# Reading a minibinder's interface with valyl-tRNA synthetase

The target is valyl-tRNA synthetase from the Klebsiella/Raoultella group, possibly just one domain of it: MTSNQLTRERLEKIKSWREIYGAGSNVMLPAEEAEELALMALAAMDSEPVAWLAIYHGEVYDEAIGITRSVVEAQADHFGWESALTEIIPLYRHAQPALVVPDEMSLEKVAEMTAARGAECSIRDGIIAARWWNACRAAMLATAQREVEP

The starting design is a 77-residue minibinder: SEKLFQKYLKIATKFSVENTAESIEENKDYYGGSDDLSDDEKEKKYKKNGKNFKGLFKDIYNYFVKQLREKIDAADQ

Predicted starting complex, target first:
């Protein structure tokens, strides 16, 4: 059924139904569109953090967990925790696609690999190649996002 | 997981072929050297600098593929 894809226009039409028909109204949505919307929503839920955690000096404290980053930052400030020793991390319901793709190319690594080429290449050559690395990584993340749907 | 590795390797390979040539062309003025050079001298310098860039890119590509393998293997644990 090649005609069942959810375009931006179709999504905006569906979004408008509450305003057009009123809250609580019954509407009919084809099952294949409902399934696609549910899969998209589940994927978004799995991609967003459900909580945040502050780790201070490599240790976890019960009081330093919260539903938003701002809450956790405020708790760390309340405890007087030094920012250099405080790591604030997101907590997710499921494994993230980033676990299966390479890390972003760092400036230190690109400089190291460029320097290994000596006078043949400049740091500009390395930066041009790093754009490829990060673009390729982004394409893989988009693919991995689709693969983790239930 | 070997299927997943091969899928991502295919993406990386296709993306690298398309972007290596595009990257050299987008930076043609940089790789051709000084504006003082004749058109013939710029073309020779462009070819030399392009060859050097391709060598660096191959090193970076191979490192990318190695890290990809390591990440996928670790995820299967």

The site is mostly helical. It combines nonpolar target residues, including M113, I128, W132, W133 and M140, with charged ones such as R117 and D125 and a loop stretch from V100 to D103. Two binder helices lie against it. Below, residues numbered up to 77 are the binder's unless labelled otherwise, and higher numbers are the target's.

All structures and outcomes here are computed predictions, plausible but untested by experiment. Each mutant is compared with the parent, meaning the best design so far.

## 1. K71->F

Q: K71, on helix 2, rests against target V100 and V101 and forms a salt bridge with D103. What does K71->F do?

A: Predicted binding is weaker, so lysine stays. The mutant cannot be placed reliably, leaving its contacts unknown, but phenylalanine has no charge to pair with D103.

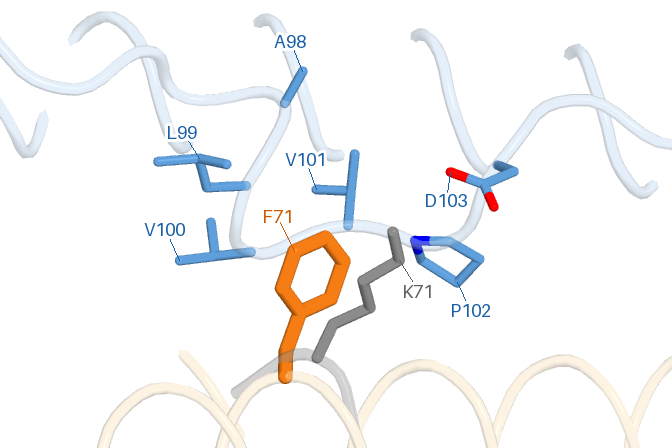
K71->F overlaid on the parent's pose near target V100 to D103, with the old side chain gray, the new one orange and target residues blue. These views use one predicted model apiece and draw its polar contacts as dashes; the discussion ignores those that don't recur across predictions.

## 2. I60->F

Q: I60, on helix 2, touches target M113 and W133. How does the larger side chain of I60->F fare?

A: Predicted affinity increases, and this mutant becomes the parent. F60 keeps M113, leaves W133 and reaches M105, V110, G126 and A129. The ring probably fills a nonpolar hollow more fully than isoleucine does. Elsewhere, F64 gains R137, while L56 loses T114 and L68 loses M140.

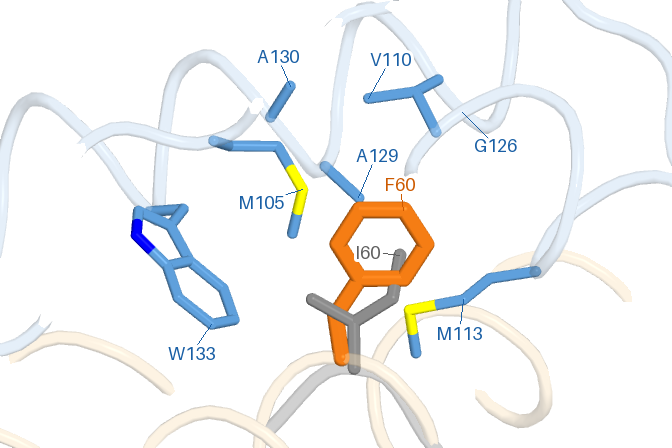
I60->F among target M105, V110, M113, G126, A129 and W133.

## 3. N19->I

Q: The polar N19, on helix 1, lies against target W132. What follows from the nonpolar replacement N19->I?

A: Predicted binding is about the same, and the parent stands. I19 still touches only W132, and F64 loses R137. Greater hydrophobicity alone seems to add little here.

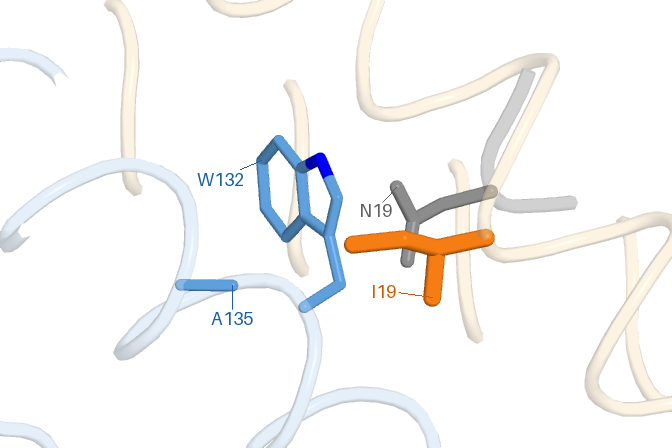
N19->I beside target W132 and A135.

## 4. Y30->Q

Q: Y30, on helix 1, hydrogen-bonds to target S122 and leans on R124. What happens with Y30->Q?

A: The two perform similarly in silico, so tyrosine remains. Q30 both touches and hydrogen-bonds to R124, which may compensate for the lost bond to S122.

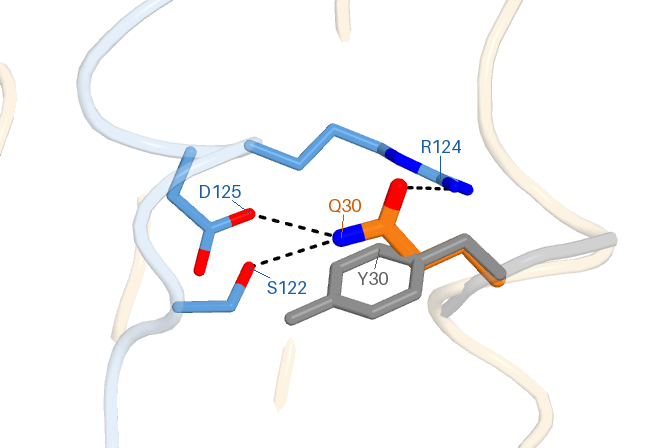
Y30->Q near target S122, R124 and D125.

## 5. L56->M

Q: L56, on helix 2, sits against target R117, C121 and D125. How does the more flexible chain of L56->M compare?

A: Predicted affinity hardly moves, and leucine is retained. M56 keeps those neighbours and adds G126, while L68 regains M140 and F15 gains a backbone hydrogen bond with W132. Either nonpolar chain appears adequate, and extra contacts need not mean a better design.

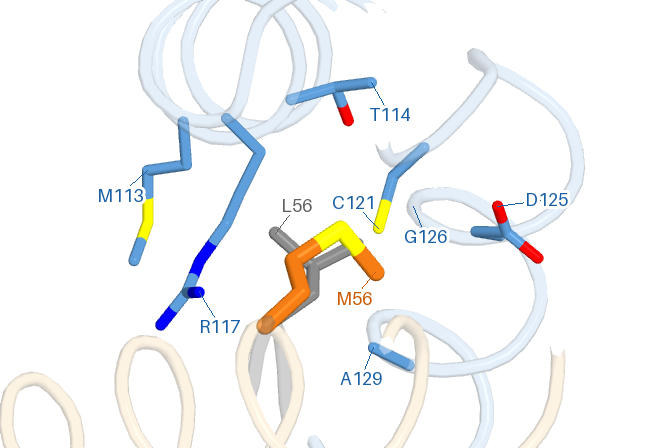
L56->M with target R117, C121, D125 and G126.

## 6. F57->V and Y63->W

Q: On helix 2, F57 touches target W132, and Y63 touches K109, M113 and W133. What comes of combining F57->V with Y63->W?

A: The pair underperforms in silico and is dropped. V57 still meets W132, W63 adds M105, and K7 reaches T143. However, Y61 and F64 both lose W132, and F64 also loses C136. Disturbed packing around W132 is a plausible cause, though neither mutation can be blamed alone.

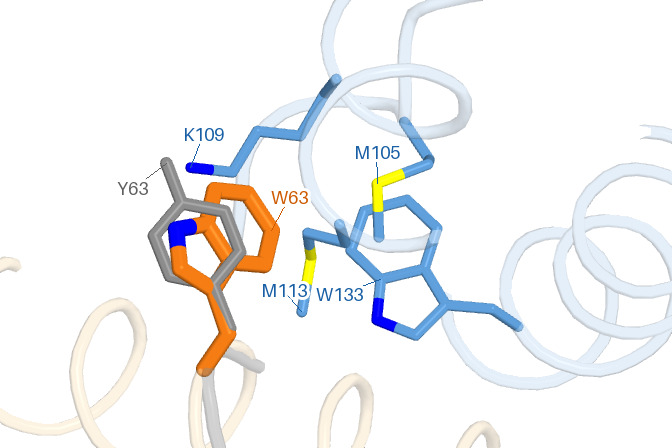
Y63->W, one of the paired mutations, near target M105, K109, M113 and W133.

## 7. D59->E

Q: D59, on helix 2, forms a salt bridge with target R117. What is the effect of lengthening it through D59->E?

A: Predicted binding is essentially unchanged, so aspartate stays. E59 preserves the bridge and also lies against R117. G55 loses its backbone hydrogen bond to that arginine, and L68 regains M140. The charge pair apparently tolerates either length.

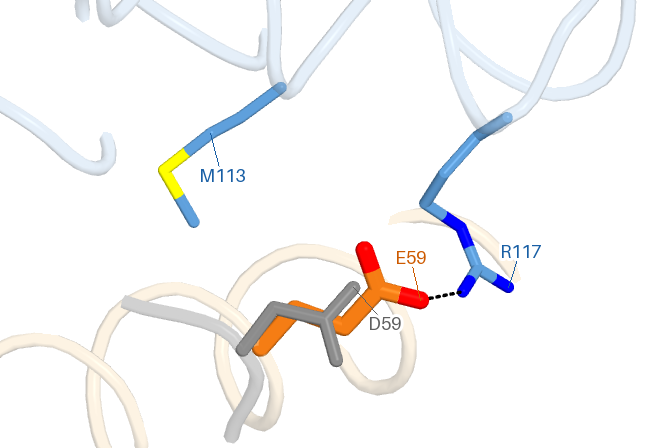
D59->E beside target M113 and R117.

## 8. K10->S

Q: K10, on helix 1, makes no lasting contact with the target. How does K10->S turn out?

A: It is predicted to bind about as well as the parent and is not adopted. S10 has no consistent partner either, which probably explains why losing length and charge matters little.

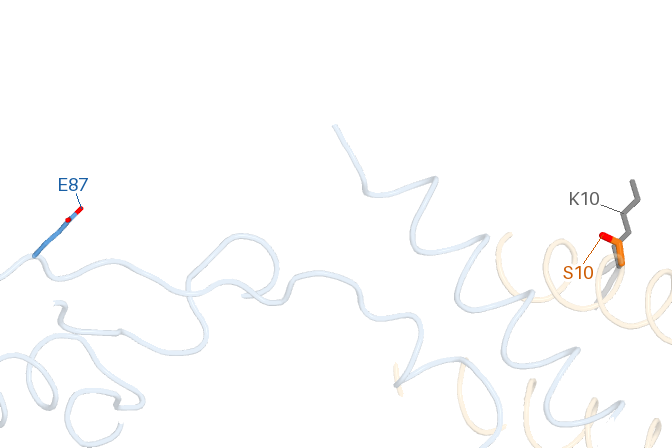
K10->S with target E87.

## 9. Q67->F

Q: Q67, on helix 2, touches target P102 and hydrogen-bonds to the backbone of D103. What does Q67->F bring?

A: It is predicted to diminish binding, so glutamine remains. F67 contacts P102, D103 and W133, and L68 regains M140, but the ring cannot replace the hydrogen bond. This loop backbone may prefer a polar partner to extra nonpolar contact.

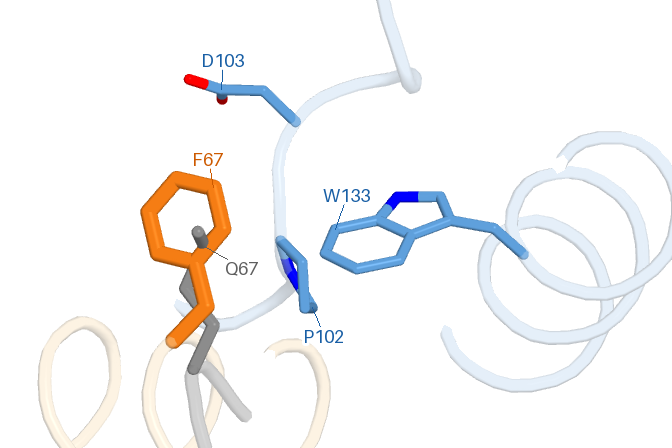
Q67->F against target P102, D103 and W133.

## 10. G32->M

Q: G32, on helix 1, has no regular partner on the target. What happens when G32->M gives it a side chain?

A: The mutant outperforms the parent in silico and replaces it. M32 also lacks a stable target contact, and although L68 regains M140, that occurs in neutral and unfavourable mutants too. The contacts do not explain the gain. Methionine may steady the helix, since it favors helical structure more than glycine does.

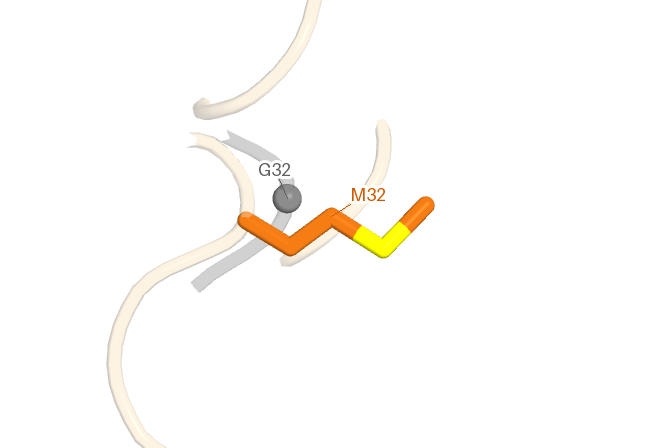
G32->M, with no target residue near enough to show.

## 11. Y63->E

Q: Y63 lies against target K109, M113 and W133. How does introducing a negative charge with Y63->E play out?

A: Predicted affinity holds roughly level, and the parent is kept. E63 retains those neighbours and forms a salt bridge with K109. Q67 gains W133 and K71 gains V101, but Q67 loses its hydrogen bond to D103 and F53 loses A129. These changes may cancel.

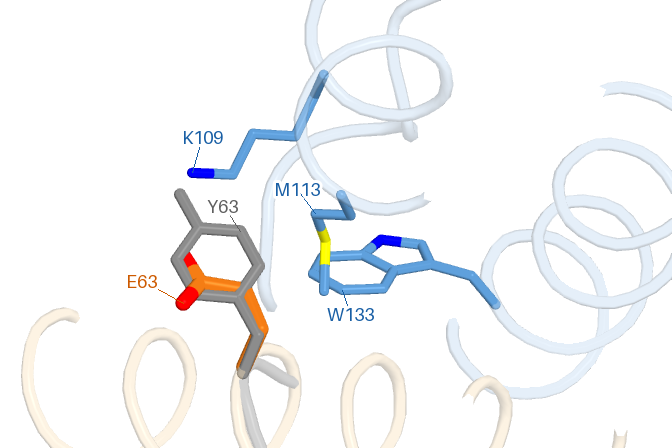
Y63->E near target K109, M113 and W133.

## 12. F15->W

Q: F15, on helix 1, covers target W132, A135, C136 and A139. What does the bigger ring of F15->W do?

A: It makes little difference to predicted binding and is not carried forward. W15 covers the same residues, suggesting that the added bulk finds nothing more to grip.

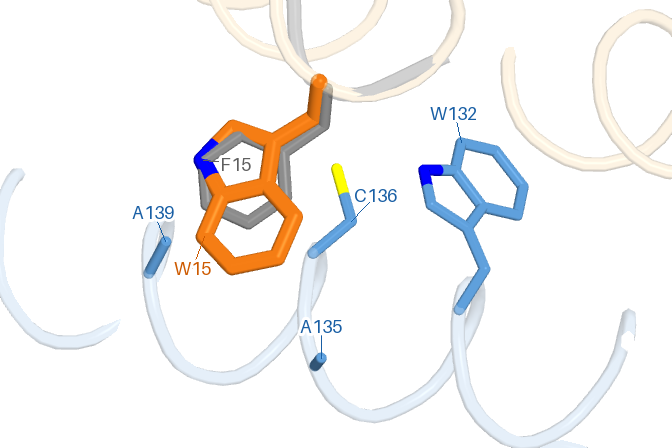
F15->W over target W132, A135, C136 and A139.

## 13. F64->V

Q: F64, on helix 2, contacts target P102, W132, W133, C136, R137 and M140. How does F64->V compare?

A: Predicted affinity decreases, and phenylalanine stays. V64 reaches only P102 and W133. Other contacts shift as well, including the loss of N27's hydrogen bond to R124. Valine is probably too small to span this largely nonpolar patch between loop and helix.

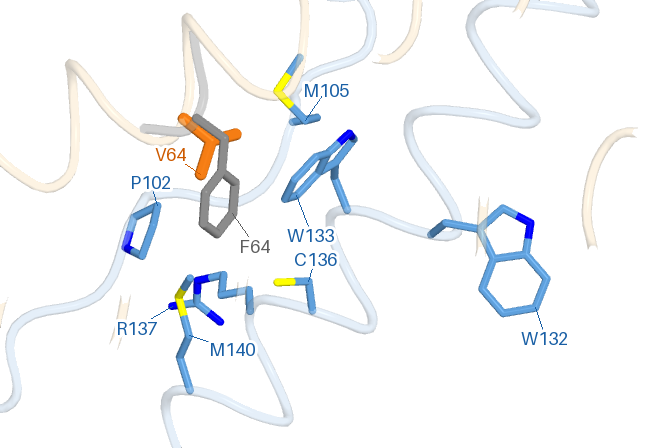
F64->V amid target P102, W132, W133, C136, R137 and M140.

## 14. K71->F

Q: In the current parent, K71 touches target V100 and pairs with D103. What does K71->F do in this setting?

A: The mutant is predicted to bind far more weakly and is set aside. F71 rests on V101 and P102 without the salt bridge, while I11 loses M140 and F64 loses R137. Both tests of this mutation suggest that a ring cannot make up for the charge pair.

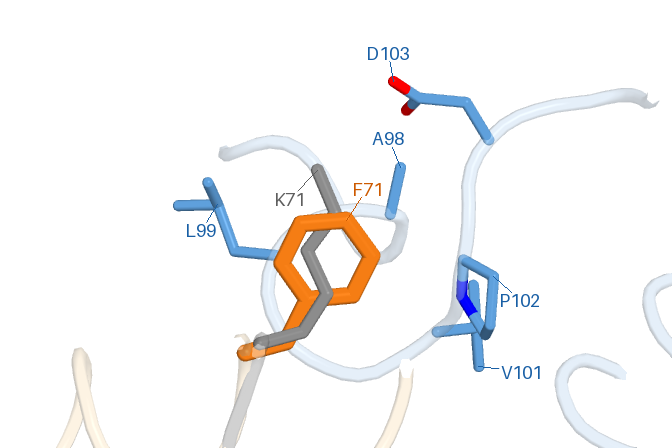
K71->F beside target V101, P102 and D103.

## 15. N19->F and Y63->L

Q: N19 touches target W132, and Y63 touches K109, M113 and W133. What results from making N19->F and Y63->L together?

A: Predicted binding is stronger, and both mutations enter the parent. F19 spans I128, R131 and W132, while L63 keeps M113 and W133 but leaves K109. Q67 gains W133, I11 loses M140 and T143, and F53 loses A129. The ring's reach, wider than isoleucine's at position 19, may help, but neither mutation is tested alone.

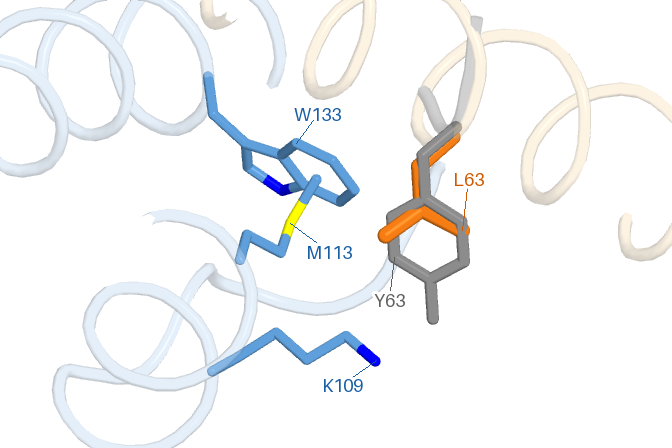
Y63->L, one of the paired mutations, near target K109, M113 and W133.

## 16. F15->M

Q: F15 now rests on target W132, A135 and C136. How does exchanging its ring for a flexible chain, F15->M, fare?

A: The mutation is predicted to boost binding and is kept. M15 touches only A135 and C136, and F64 loses R137, so the contacts alone do not account for the result. Methionine might fit more easily beside F19, one helical turn away.

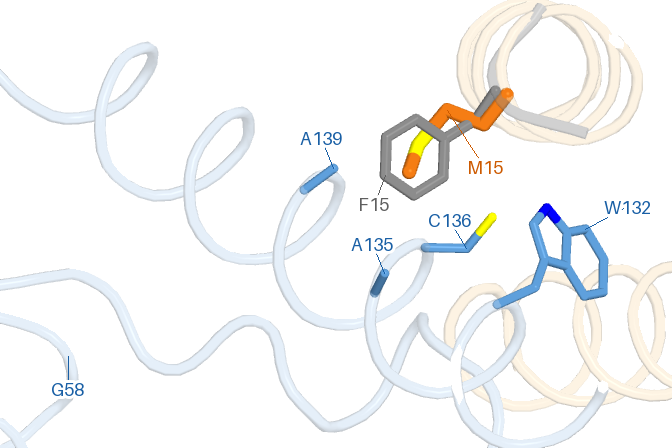
F15->M with target W132, A135, C136 and A139.

## 17. F57->M

Q: F57 lies against target A129 and W132. What is the effect of F57->M?

A: The mutant roughly matches the parent in silico, so phenylalanine remains. M57 holds both contacts, suggesting that a ring is dispensable here. Elsewhere the changes are mixed: M15 gains A139, F60 trades G126 for W132, L56 loses R117, and Q67 loses its bond to D103.

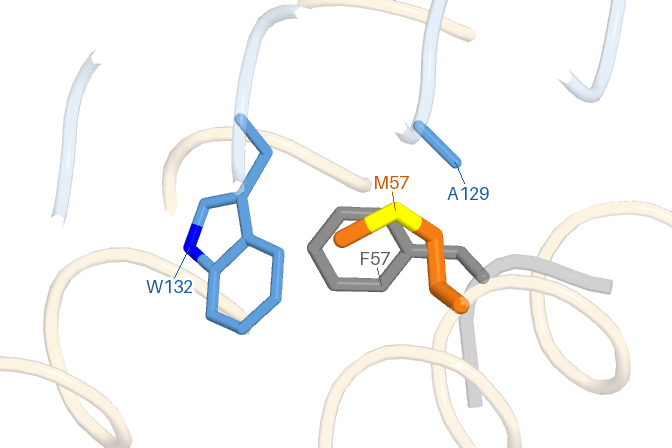
F57->M against target A129 and W132.

## What this target wants from a binder

The best design is mutant 16, which carries F15->M, N19->F, G32->M, I60->F and Y63->L and is predicted to bind far more tightly than the start.

Its sequence is: SEKLFQKYLKIATKMSVEFTAESIEENKDYYMGSDDLSDDEKEKKYKKNGKNFKGLFKDFYNLFVKQLREKIDAADQ

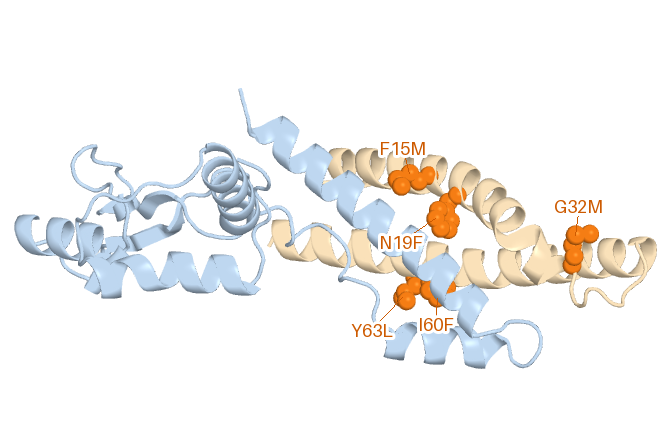
The final complex, with the target pale blue, the binder pale orange and side chains that differ from the start as orange spheres.

The predictions favor a nonpolar core on helix 2, with F60 reaching toward target M105, V110 and A129, and F64 spanning P102, W132, W133, C136 and M140. Position 56 accepts leucine or methionine, and position 57 phenylalanine or methionine. On helix 1, they favor M15 over A135 and C136, along with F19 across I128, R131 and W132, though F19 is supported only together with L63. Methionine is also preferred to glycine at position 32, without lasting target contact.

Around that core, the predictions favor polar partners for the target's loop: K71 for the charge of D103 and Q67 for its backbone. Either acidic residue at position 59 suits R117. The changes to avoid are phenylalanine at 67 or 71, shrinking F64 to valine, and combining V57 with W63.